# Designing a nanobody against an anti-sigma factor antagonist

The target is an anti-sigma factor antagonist from Xylanibacillus composti, possibly a single domain of the full protein. Its binding site spans helices and loops, mixing hydrophobic side chains with polar and charged ones. Every structure and outcome here is computed, and none comes from a binding experiment.

Target sequence: MKQVKFQVRTEETEQKITIVAEGELDLSTAPKLTEVIGQSVGRTDKLLEMDLGALQYIDSTGLGVMISMLKERDRLNAGVAISNIPPKIKRLFDITGVSRFLGGSRQ

Starting nanobody: QVQLVESGGGSVQAGGSLRLSCVASGDTSSIDSLGWFRQAPGKEREGVAALLTDLDFTYYADSVKGRFTVSLDNAKNTVYLQMNSLKPEDTALYYCAANTRLMLFEEMLESDTYWGQGTQVTVSA

This is the structural model for those sequences.
Amino acid sequence: MKQVKFQVRTEETEQKITIVAEGELDLSTAPKLTEVIGQSVGRTDKLLEMDLGALQYIDSTGLGVMISMLKERDRLNAGVAISNIPPKIKRLFDITGVSRFLGGSRQ
Amino acid sequence: QVQLVESGGGSVQAGGSLRLSCVASGDTSSIDSLGWFRQAPGKEREGVAALLTDLDFTYYADSVKGRFTVSLDNAKNTVYLQMNSLKPEDTALYYCAANTRLMLFEEMLESDTYWGQGTQVTVSA
């Protein structure tokens, strides 16, 4: 049986770096996202955006990776955003309180 | 595989309390979502209280907030539902539920969720 394979990629413009995450983010796939974040998180000259439009699932490990990214960008006084959050993932964020880490970019 | 066995149901008068227990067995280390649902006669099964185990986070249906408390004893693989200030509308068959994925009530109803057989709670006026 084929499962949707986790994929992560970056896109870059003059103004921002966008990390696009697709598929299921869990313990087994989190290291791949962490690696890509590590390549981008220090680029304080640009907004760092994470696009979740194709994300199908996230567990506690995946939430931890995202929170760490948000906290590191806050520490660096650098802009960060999460975009295109699927409705069921948004409900999870709202109920667990993760949404408070998404309260706005630092510009 | 996970097996769930509920106990602790019974009859009480309004204002009373009951404590439900659910013992989990099998591959319990893989459970990420664990909690309680209920189904009243003629109604759809609905979420009551749940725990996202790796996050150590609990949440409740609005209708039971402040009256019900869910808790987990990891050493006994047992989840509890403490039900206080019971009302006649709490009358239902109560089910323990577990899922190996992190999800909320609505998604658990649409997924390959493990269910117990249920324990009846009856609250008389």

Numbering runs sequentially along each chain rather than following an antibody scheme. Substitutions are always in the binder, whose recognition loops are CDR1, CDR2 and CDR3. Each variant is built from and compared with the working design, the best so far.

## CDR3 and the surface around target Tyr57

What happens with serine 33 to alanine, leucine 102 to proline and serine 111 to threonine?

Prediction: The variant ranks worse, and no reliable pose emerges. Binder Ser33 and Ser111 have no steady target contacts, but Leu102 in CDR3 packs against target Asp59 and Leu92 and forms a backbone hydrogen bond with target Tyr57. Proline restricts the backbone and lacks an amide hydrogen, so it may disturb that arrangement.

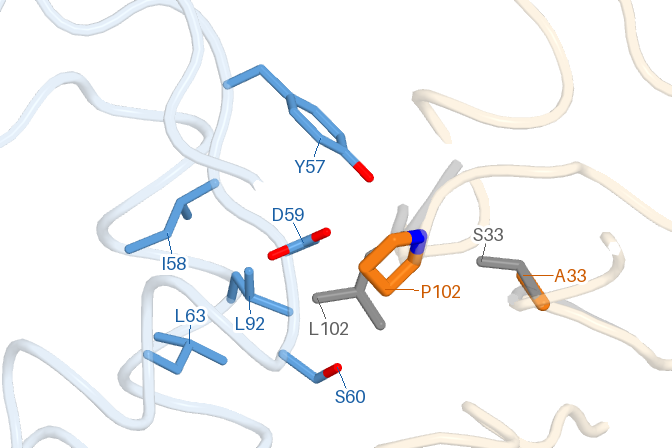
Leucine 102 to proline and serine 33 to alanine are overlaid on the earlier pose with target Tyr57, Asp59 and Leu92, with old side chains gray, new ones orange and target residues blue. Throughout, dashed lines are the polar contacts of just the one model drawn; the text counts only contacts that most of the models share.

What does leucine 102 to tryptophan do alone?

Prediction: The rank is about the same. Binder Trp102 keeps the leucine's contacts, and its broad ring also packs against target Tyr57, Ser60 and Leu63. However, binder Leu55 loses target Leu63, binder Phe57 loses target Ile95, and binder Glu107 switches its salt bridge from target Arg91 to Lys88. The gains and losses may cancel.

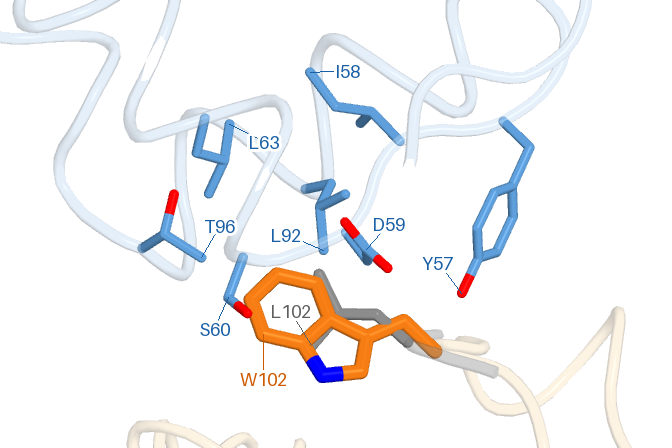
Leucine 102 to tryptophan is shown with target Tyr57, Asp59, Ser60, Leu63 and Leu92.

How do aspartate 54 to glutamate, leucine 102 to phenylalanine and leucine 104 to arginine fare?

Prediction: The modelled interaction gets much weaker, leaving the pose uncertain. In the working design, Asp54 in CDR2 hydrogen-bonds to target Ser60, and Leu104 rests against target Arg91, Leu92 and Ile95. Glutamate could overreach the serine, while arginine brings positive charge to a hydrophobic patch beside another arginine. The phenylalanine's share cannot be separated.

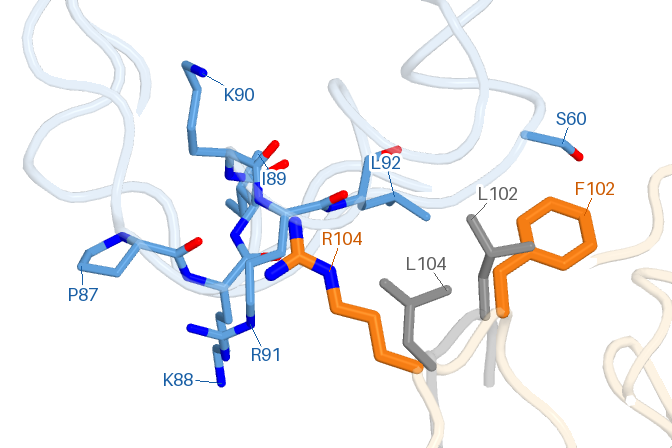
Leucine 102 to phenylalanine and leucine 104 to arginine are overlaid on the earlier pose with target Ser60, Lys88, Arg91 and Leu92.

What about asparagine 99 to histidine, leucine 102 to proline and glutamate 106 to aspartate?

Prediction: This combination underperforms in silico and cannot be placed with confidence. Binder Asn99 has no steady contact, and Glu106 only grazes target Arg91. Proline is again the likeliest cause, since it alone replaces a residue with substantial contacts.

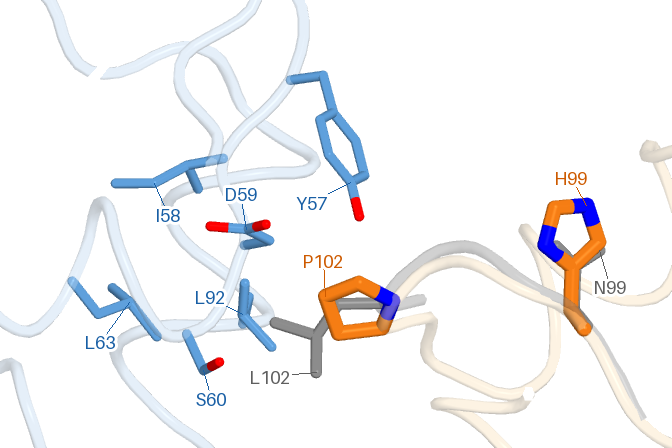
Leucine 102 to proline and asparagine 99 to histidine are overlaid on the earlier pose with target Tyr57, Asp59 and Leu92.

## The salt bridges and the surface around target Ile95

What follows from phenylalanine 57 to asparagine, arginine 101 to methionine and glutamate 107 to tryptophan?

Prediction: The set is predicted to destabilize the complex greatly, and no dependable pose results. In the working design, Arg101 forms a salt bridge with target Glu24 and lies against target Tyr57, Glu107 pairs with target Arg91, and Phe57 covers target Ile95 and Thr96. Neutral replacements can form neither salt bridge, which plausibly contributes.

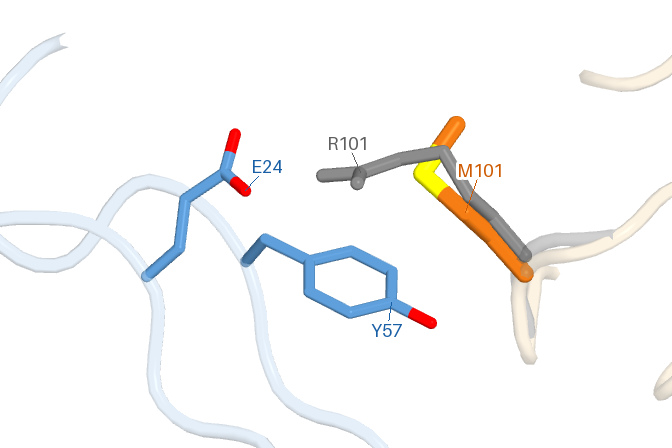
Arginine 101 to methionine is overlaid on the earlier pose with target Glu24 and Tyr57.

How does the binder respond to phenylalanine 57 to serine, leucine 102 to tryptophan and methionine 103 to leucine?

Prediction: The variant outperforms the working design by a wide margin in silico and replaces it. Binder Ser57 still touches target Ile95 and Thr96. Trp102 keeps the backbone hydrogen bond and spreads across target Tyr57, Asp59, Ser60, Leu63 and Thr96, though it leaves Leu92. Position 103 has no steady contact before or after.

Nearby, binder Asp54 packs against target Ser60, binder Leu55 trades target Ser60 and Leu63 for Thr96, binder Leu104 loses target Ile95, and binder Glu107 pairs with target Lys88. Tryptophan alone made little difference, so the gain appears to need at least one of its companions. Perhaps the smaller serine gives the loops room to settle around the ring.

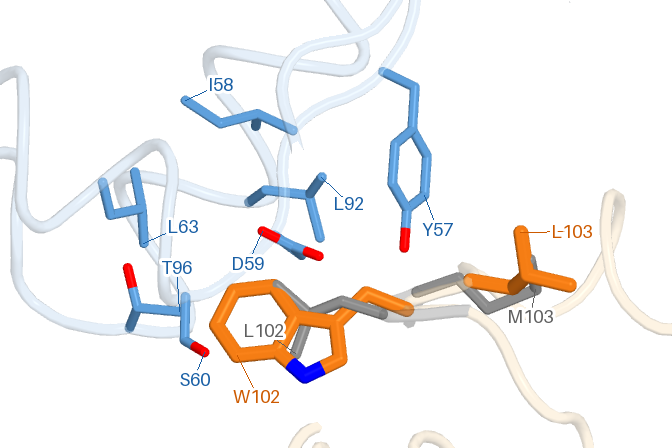
Leucine 102 to tryptophan and methionine 103 to leucine are shown with target Tyr57, Asp59, Ser60, Leu63 and Thr96.

What is the effect of aspartate 54 to asparagine, threonine 58 to leucine and glutamate 107 to tyrosine?

Prediction: The rank is far worse. Binder Asp54 hydrogen-bonds to target Ser60, Thr58 only brushes target Ile95, and Glu107 forms a salt bridge with target Lys88. The variant removes both negative charges, probably weakening the hydrogen bond and ruling out the salt bridge, though its pose is too uncertain to show new contacts.

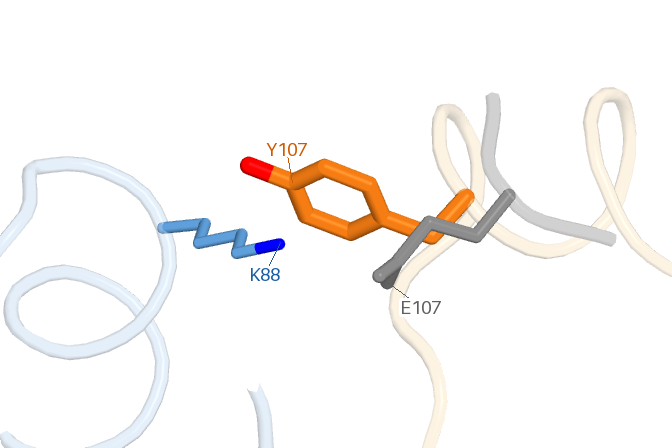
Glutamate 107 to tyrosine is shown with target Lys88.

What comes of aspartate 54 to methionine, tyrosine 59 to arginine and arginine 101 to lysine?

Prediction: The modelled interaction weakens sharply, with no trustworthy pose. Methionine cannot reproduce the hydrogen bond from binder Asp54 to target Ser60, and arginine puts a charge where binder Tyr59 meets hydrophobic target Ile95. Lysine keeps the charge that attracts target Glu24 but lacks arginine's flat end, which may suit target Tyr57.

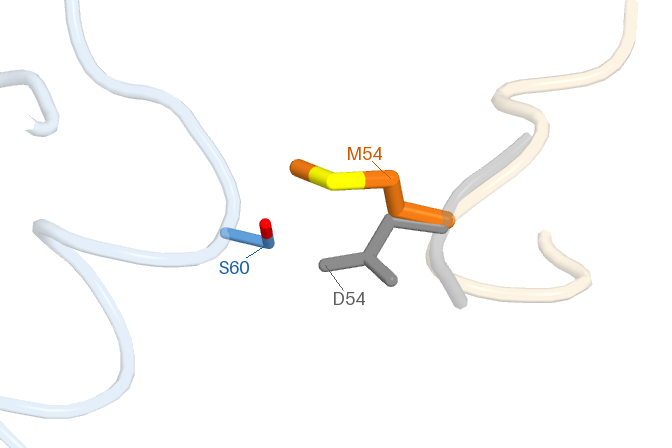
Aspartate 54 to methionine is overlaid on the earlier pose with target Ser60.

What happens with serine 33 to threonine, serine 57 to phenylalanine and tryptophan 102 to proline?

Prediction: The variant badly underperforms in silico, and its placement is unresolved. Binder Ser33 makes no steady contact, but phenylalanine returns bulk beside target Ile95 and Thr96, and proline removes the ring lying across target Tyr57 and its neighbours. Losing that ring while constraining the backbone is a plausible cause.

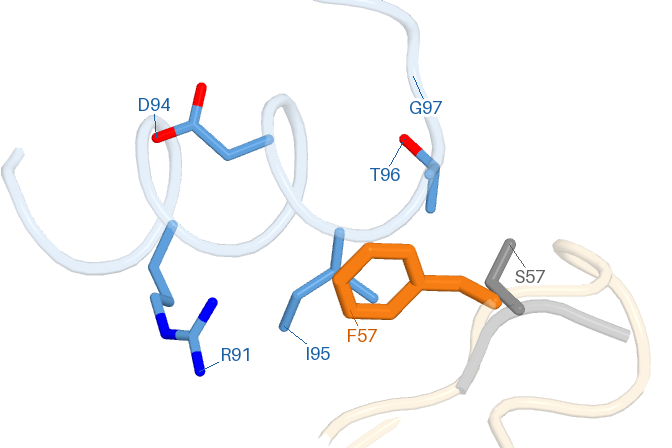
Serine 57 to phenylalanine is overlaid on the earlier pose with target Arg91, Ile95 and Thr96.

## CDR3 at and behind the contact surface

What does asparagine 99 to histidine do by itself?

Prediction: It ranks better and joins the working design. Neither side chain has a steady target contact, so the contacts do not explain the gain; histidine might support the shape of CDR3. Its earlier appearance alongside Pro102 shows how a useful substitution can go unnoticed in a group.

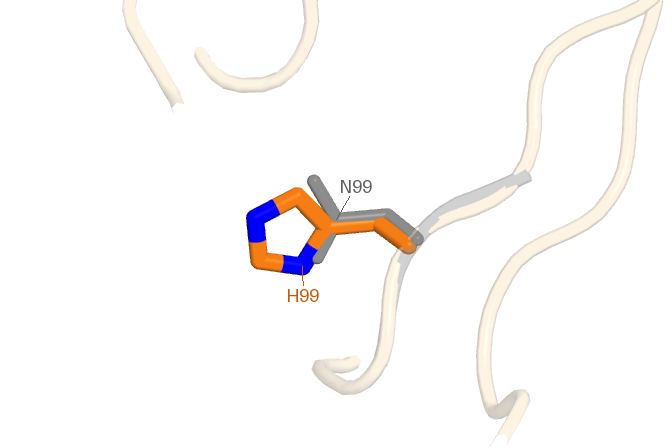
Asparagine 99 to histidine is shown, with no target residue near enough to draw.

How do serine 57 to alanine, arginine 101 to phenylalanine and leucine 104 to isoleucine fare?

Prediction: Together they are expected to destabilize the complex severely, and no clear pose is found. Phenylalanine might still lie against target Tyr57, but it cannot form the salt bridge with target Glu24. The subtler changes may also count: alanine drops a hydroxyl beside target Ile95 and Thr96, and isoleucine alters the shape presented to target Arg91 and Leu92.

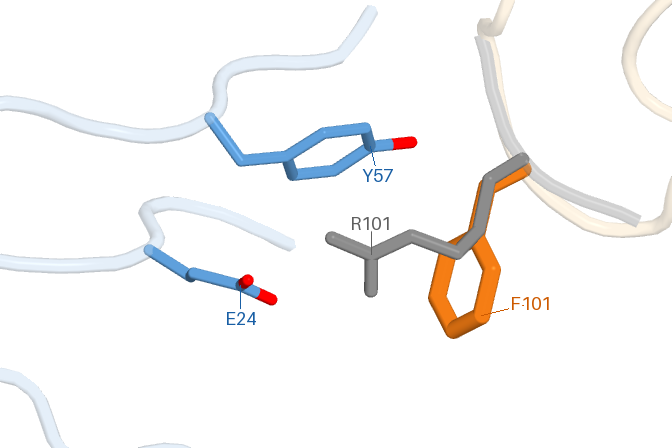
Arginine 101 to phenylalanine is overlaid on the earlier pose with target Glu24 and Tyr57.

What about glutamate 110 to serine?

Prediction: The modelled interaction is essentially unchanged, and the working design keeps Glu110. This CDR3 position has no steady contact with either side chain, so its charge appears to matter little.

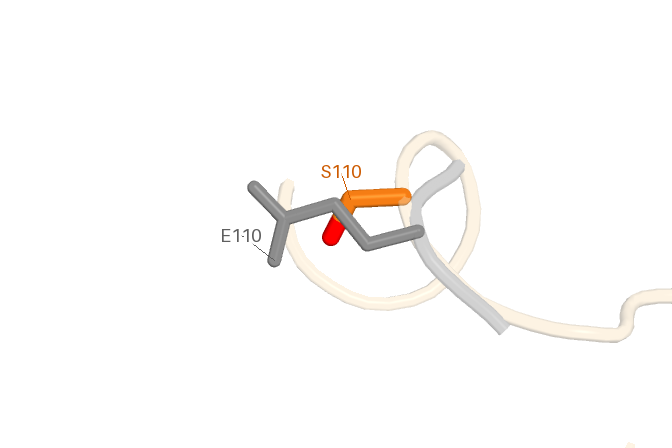
Glutamate 110 to serine is shown, with no target residue near enough to draw.

## CDR2, CDR1 and their CDR3 neighbours

What follows from serine 33 to threonine, threonine 58 to proline and glutamate 106 to aspartate?

Prediction: The modelled interaction gets stronger, and all three are carried forward. Binder positions 33 and 106 remain without steady contacts, and Pro58 skims target Ile95 as the threonine did. Binder Leu52 now packs against Ile95, while binder Asp54 loses its packing with target Ser60 but keeps the hydrogen bond. Proline may stiffen CDR2 helpfully, although no substitution can be credited separately.

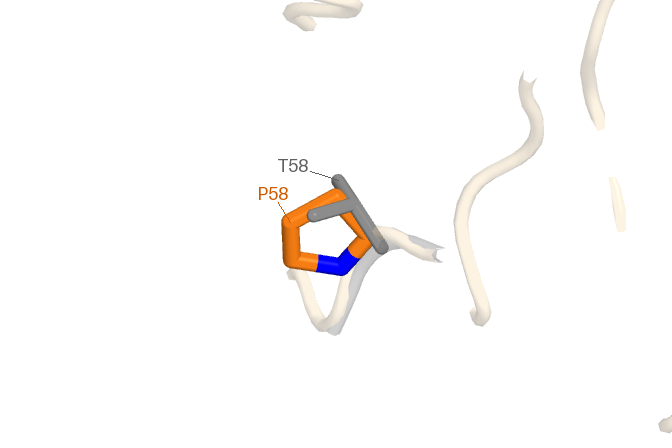
Threonine 58 to proline is shown, with no target residue near enough to draw.

What is the effect of leucine 52 to threonine, aspartate 54 to serine and leucine 55 to serine?

Prediction: This variant ranks much worse and has no convincing pose. In the working design, Leu52 meets target Ile95, Asp54 hydrogen-bonds to target Ser60, and Leu55 lies against target Ser60 and Thr96. Small polar replacements probably leave gaps where the leucines sit and weaken the hydrogen bond.

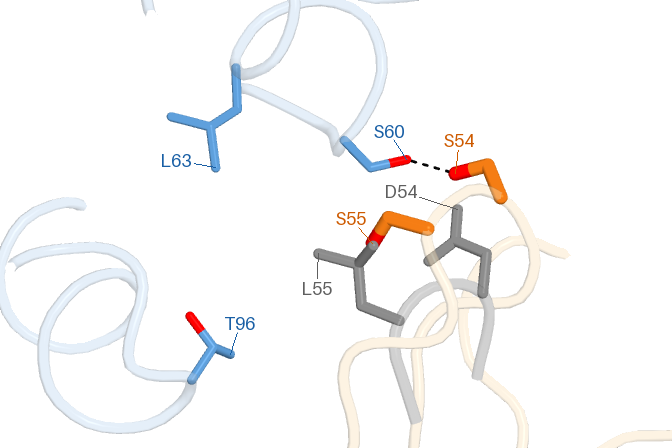
Leucine 55 to serine and aspartate 54 to serine are shown with target Ser60, Leu63 and Thr96.

How does the binder respond to serine 57 to phenylalanine, tryptophan 102 to proline and threonine 113 to asparagine?

Prediction: It underperforms heavily in silico, with the pose in doubt. Binder Thr113 has no steady contact. The other two substitutions repeat an earlier pairing with a similar result, suggesting that the cost lies in losing the tryptophan's packing, adding bulk beside target Ile95, or both.

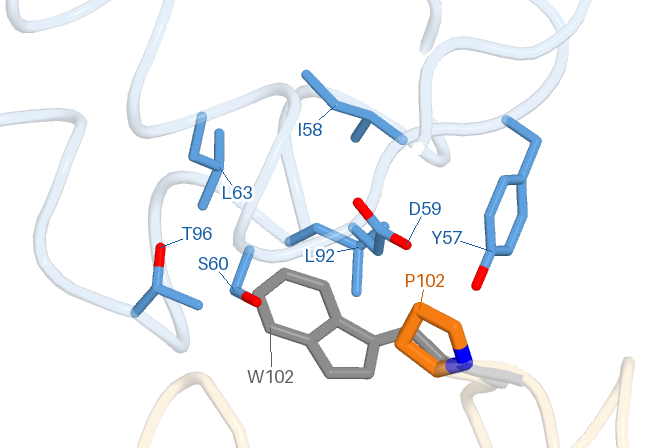
Tryptophan 102 to proline is overlaid on the earlier pose with target Tyr57, Asp59, Ser60, Leu63 and Thr96.

What does aspartate 32 to histidine do?

Prediction: The rank barely moves, so Asp32 stays. This CDR1 residue sits near the like charge of target Asp59. Histidine removes that pairing without making a steady contact of its own, which suggests the repulsion costs little.

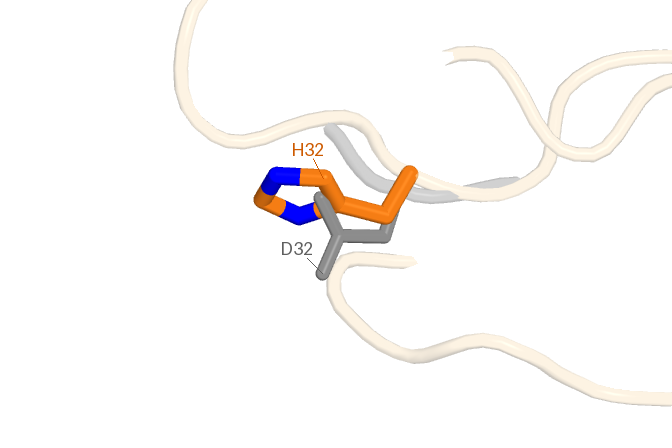
Aspartate 32 to histidine is shown, with no target residue near enough to draw.

What happens with leucine 52 to valine, arginine 101 to tyrosine and tryptophan 102 to leucine?

Prediction: A large destabilization is predicted, with no well-defined pose. Valine has less reach toward target Ile95, tyrosine cannot form a salt bridge with target Glu24, and leucine offers less surface than tryptophan around target Tyr57 and Leu63. All three could contribute.

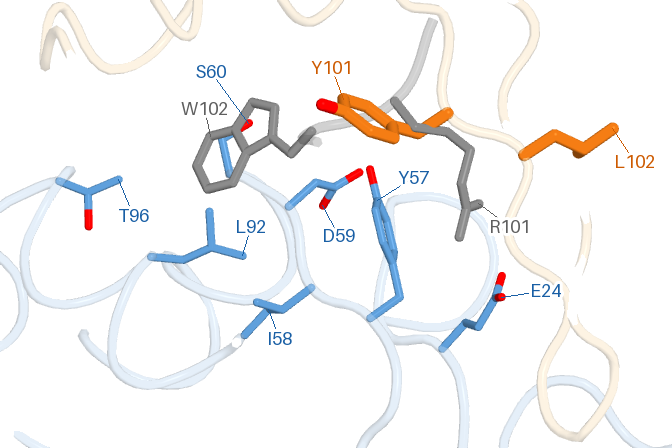
Tryptophan 102 to leucine and arginine 101 to tyrosine are overlaid on the earlier pose with target Glu24, Tyr57, Asp59 and Leu92.

## The whole interface

The best design overall carries Thr33, Ser57, Pro58, His99, Trp102, Leu103 and Asp106. It ranks far better than the starting nanobody, and its interface is predicted with confidence.

Final nanobody: QVQLVESGGGSVQAGGSLRLSCVASGDTSSIDTLGWFRQAPGKEREGVAALLTDLDSPYYADSVKGRFTVSLDNAKNTVYLQMNSLKPEDTALYYCAAHTRWLLFDEMLESDTYWGQGTQVTVSA

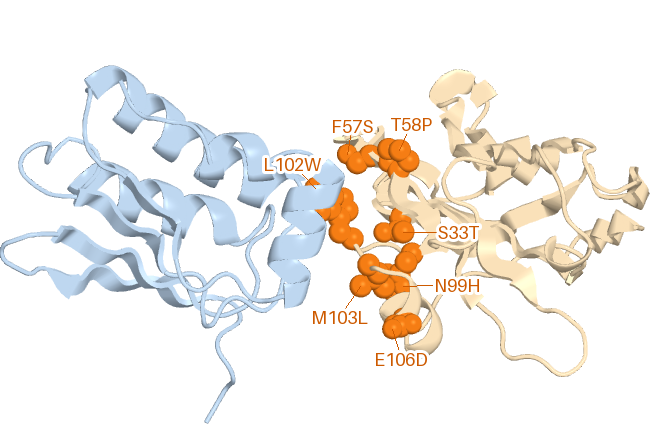
The final complex is shown with the target pale blue, the binder pale orange and side chains that differ from the start as orange spheres.

The predictions favor a broad aromatic side chain at binder position 102, covering target Tyr57, Asp59, Ser60, Leu63 and Thr96 while the backbone hydrogen-bonds to Tyr57. Tryptophan pays off here in combination with Ser57 and Leu103. Around it, the models favor binder Arg101 opposite target Glu24, Glu107 opposite target Lys88 and Asp54 opposite target Ser60. Binder Leu52 and Tyr59 pack on target Ile95, Leu55 on target Ser60 and Thr96, and Leu104 on target Arg91 and Leu92. Behind the contact surface, His99 helps on its own.

The predictions argue against proline at binder position 102, replacing Asp54, Arg101 or Glu107, and putting charged or small polar residues in place of the packing leucines. Each of these appears only in variants with several substitutions, so the warnings apply most firmly to the combinations tried.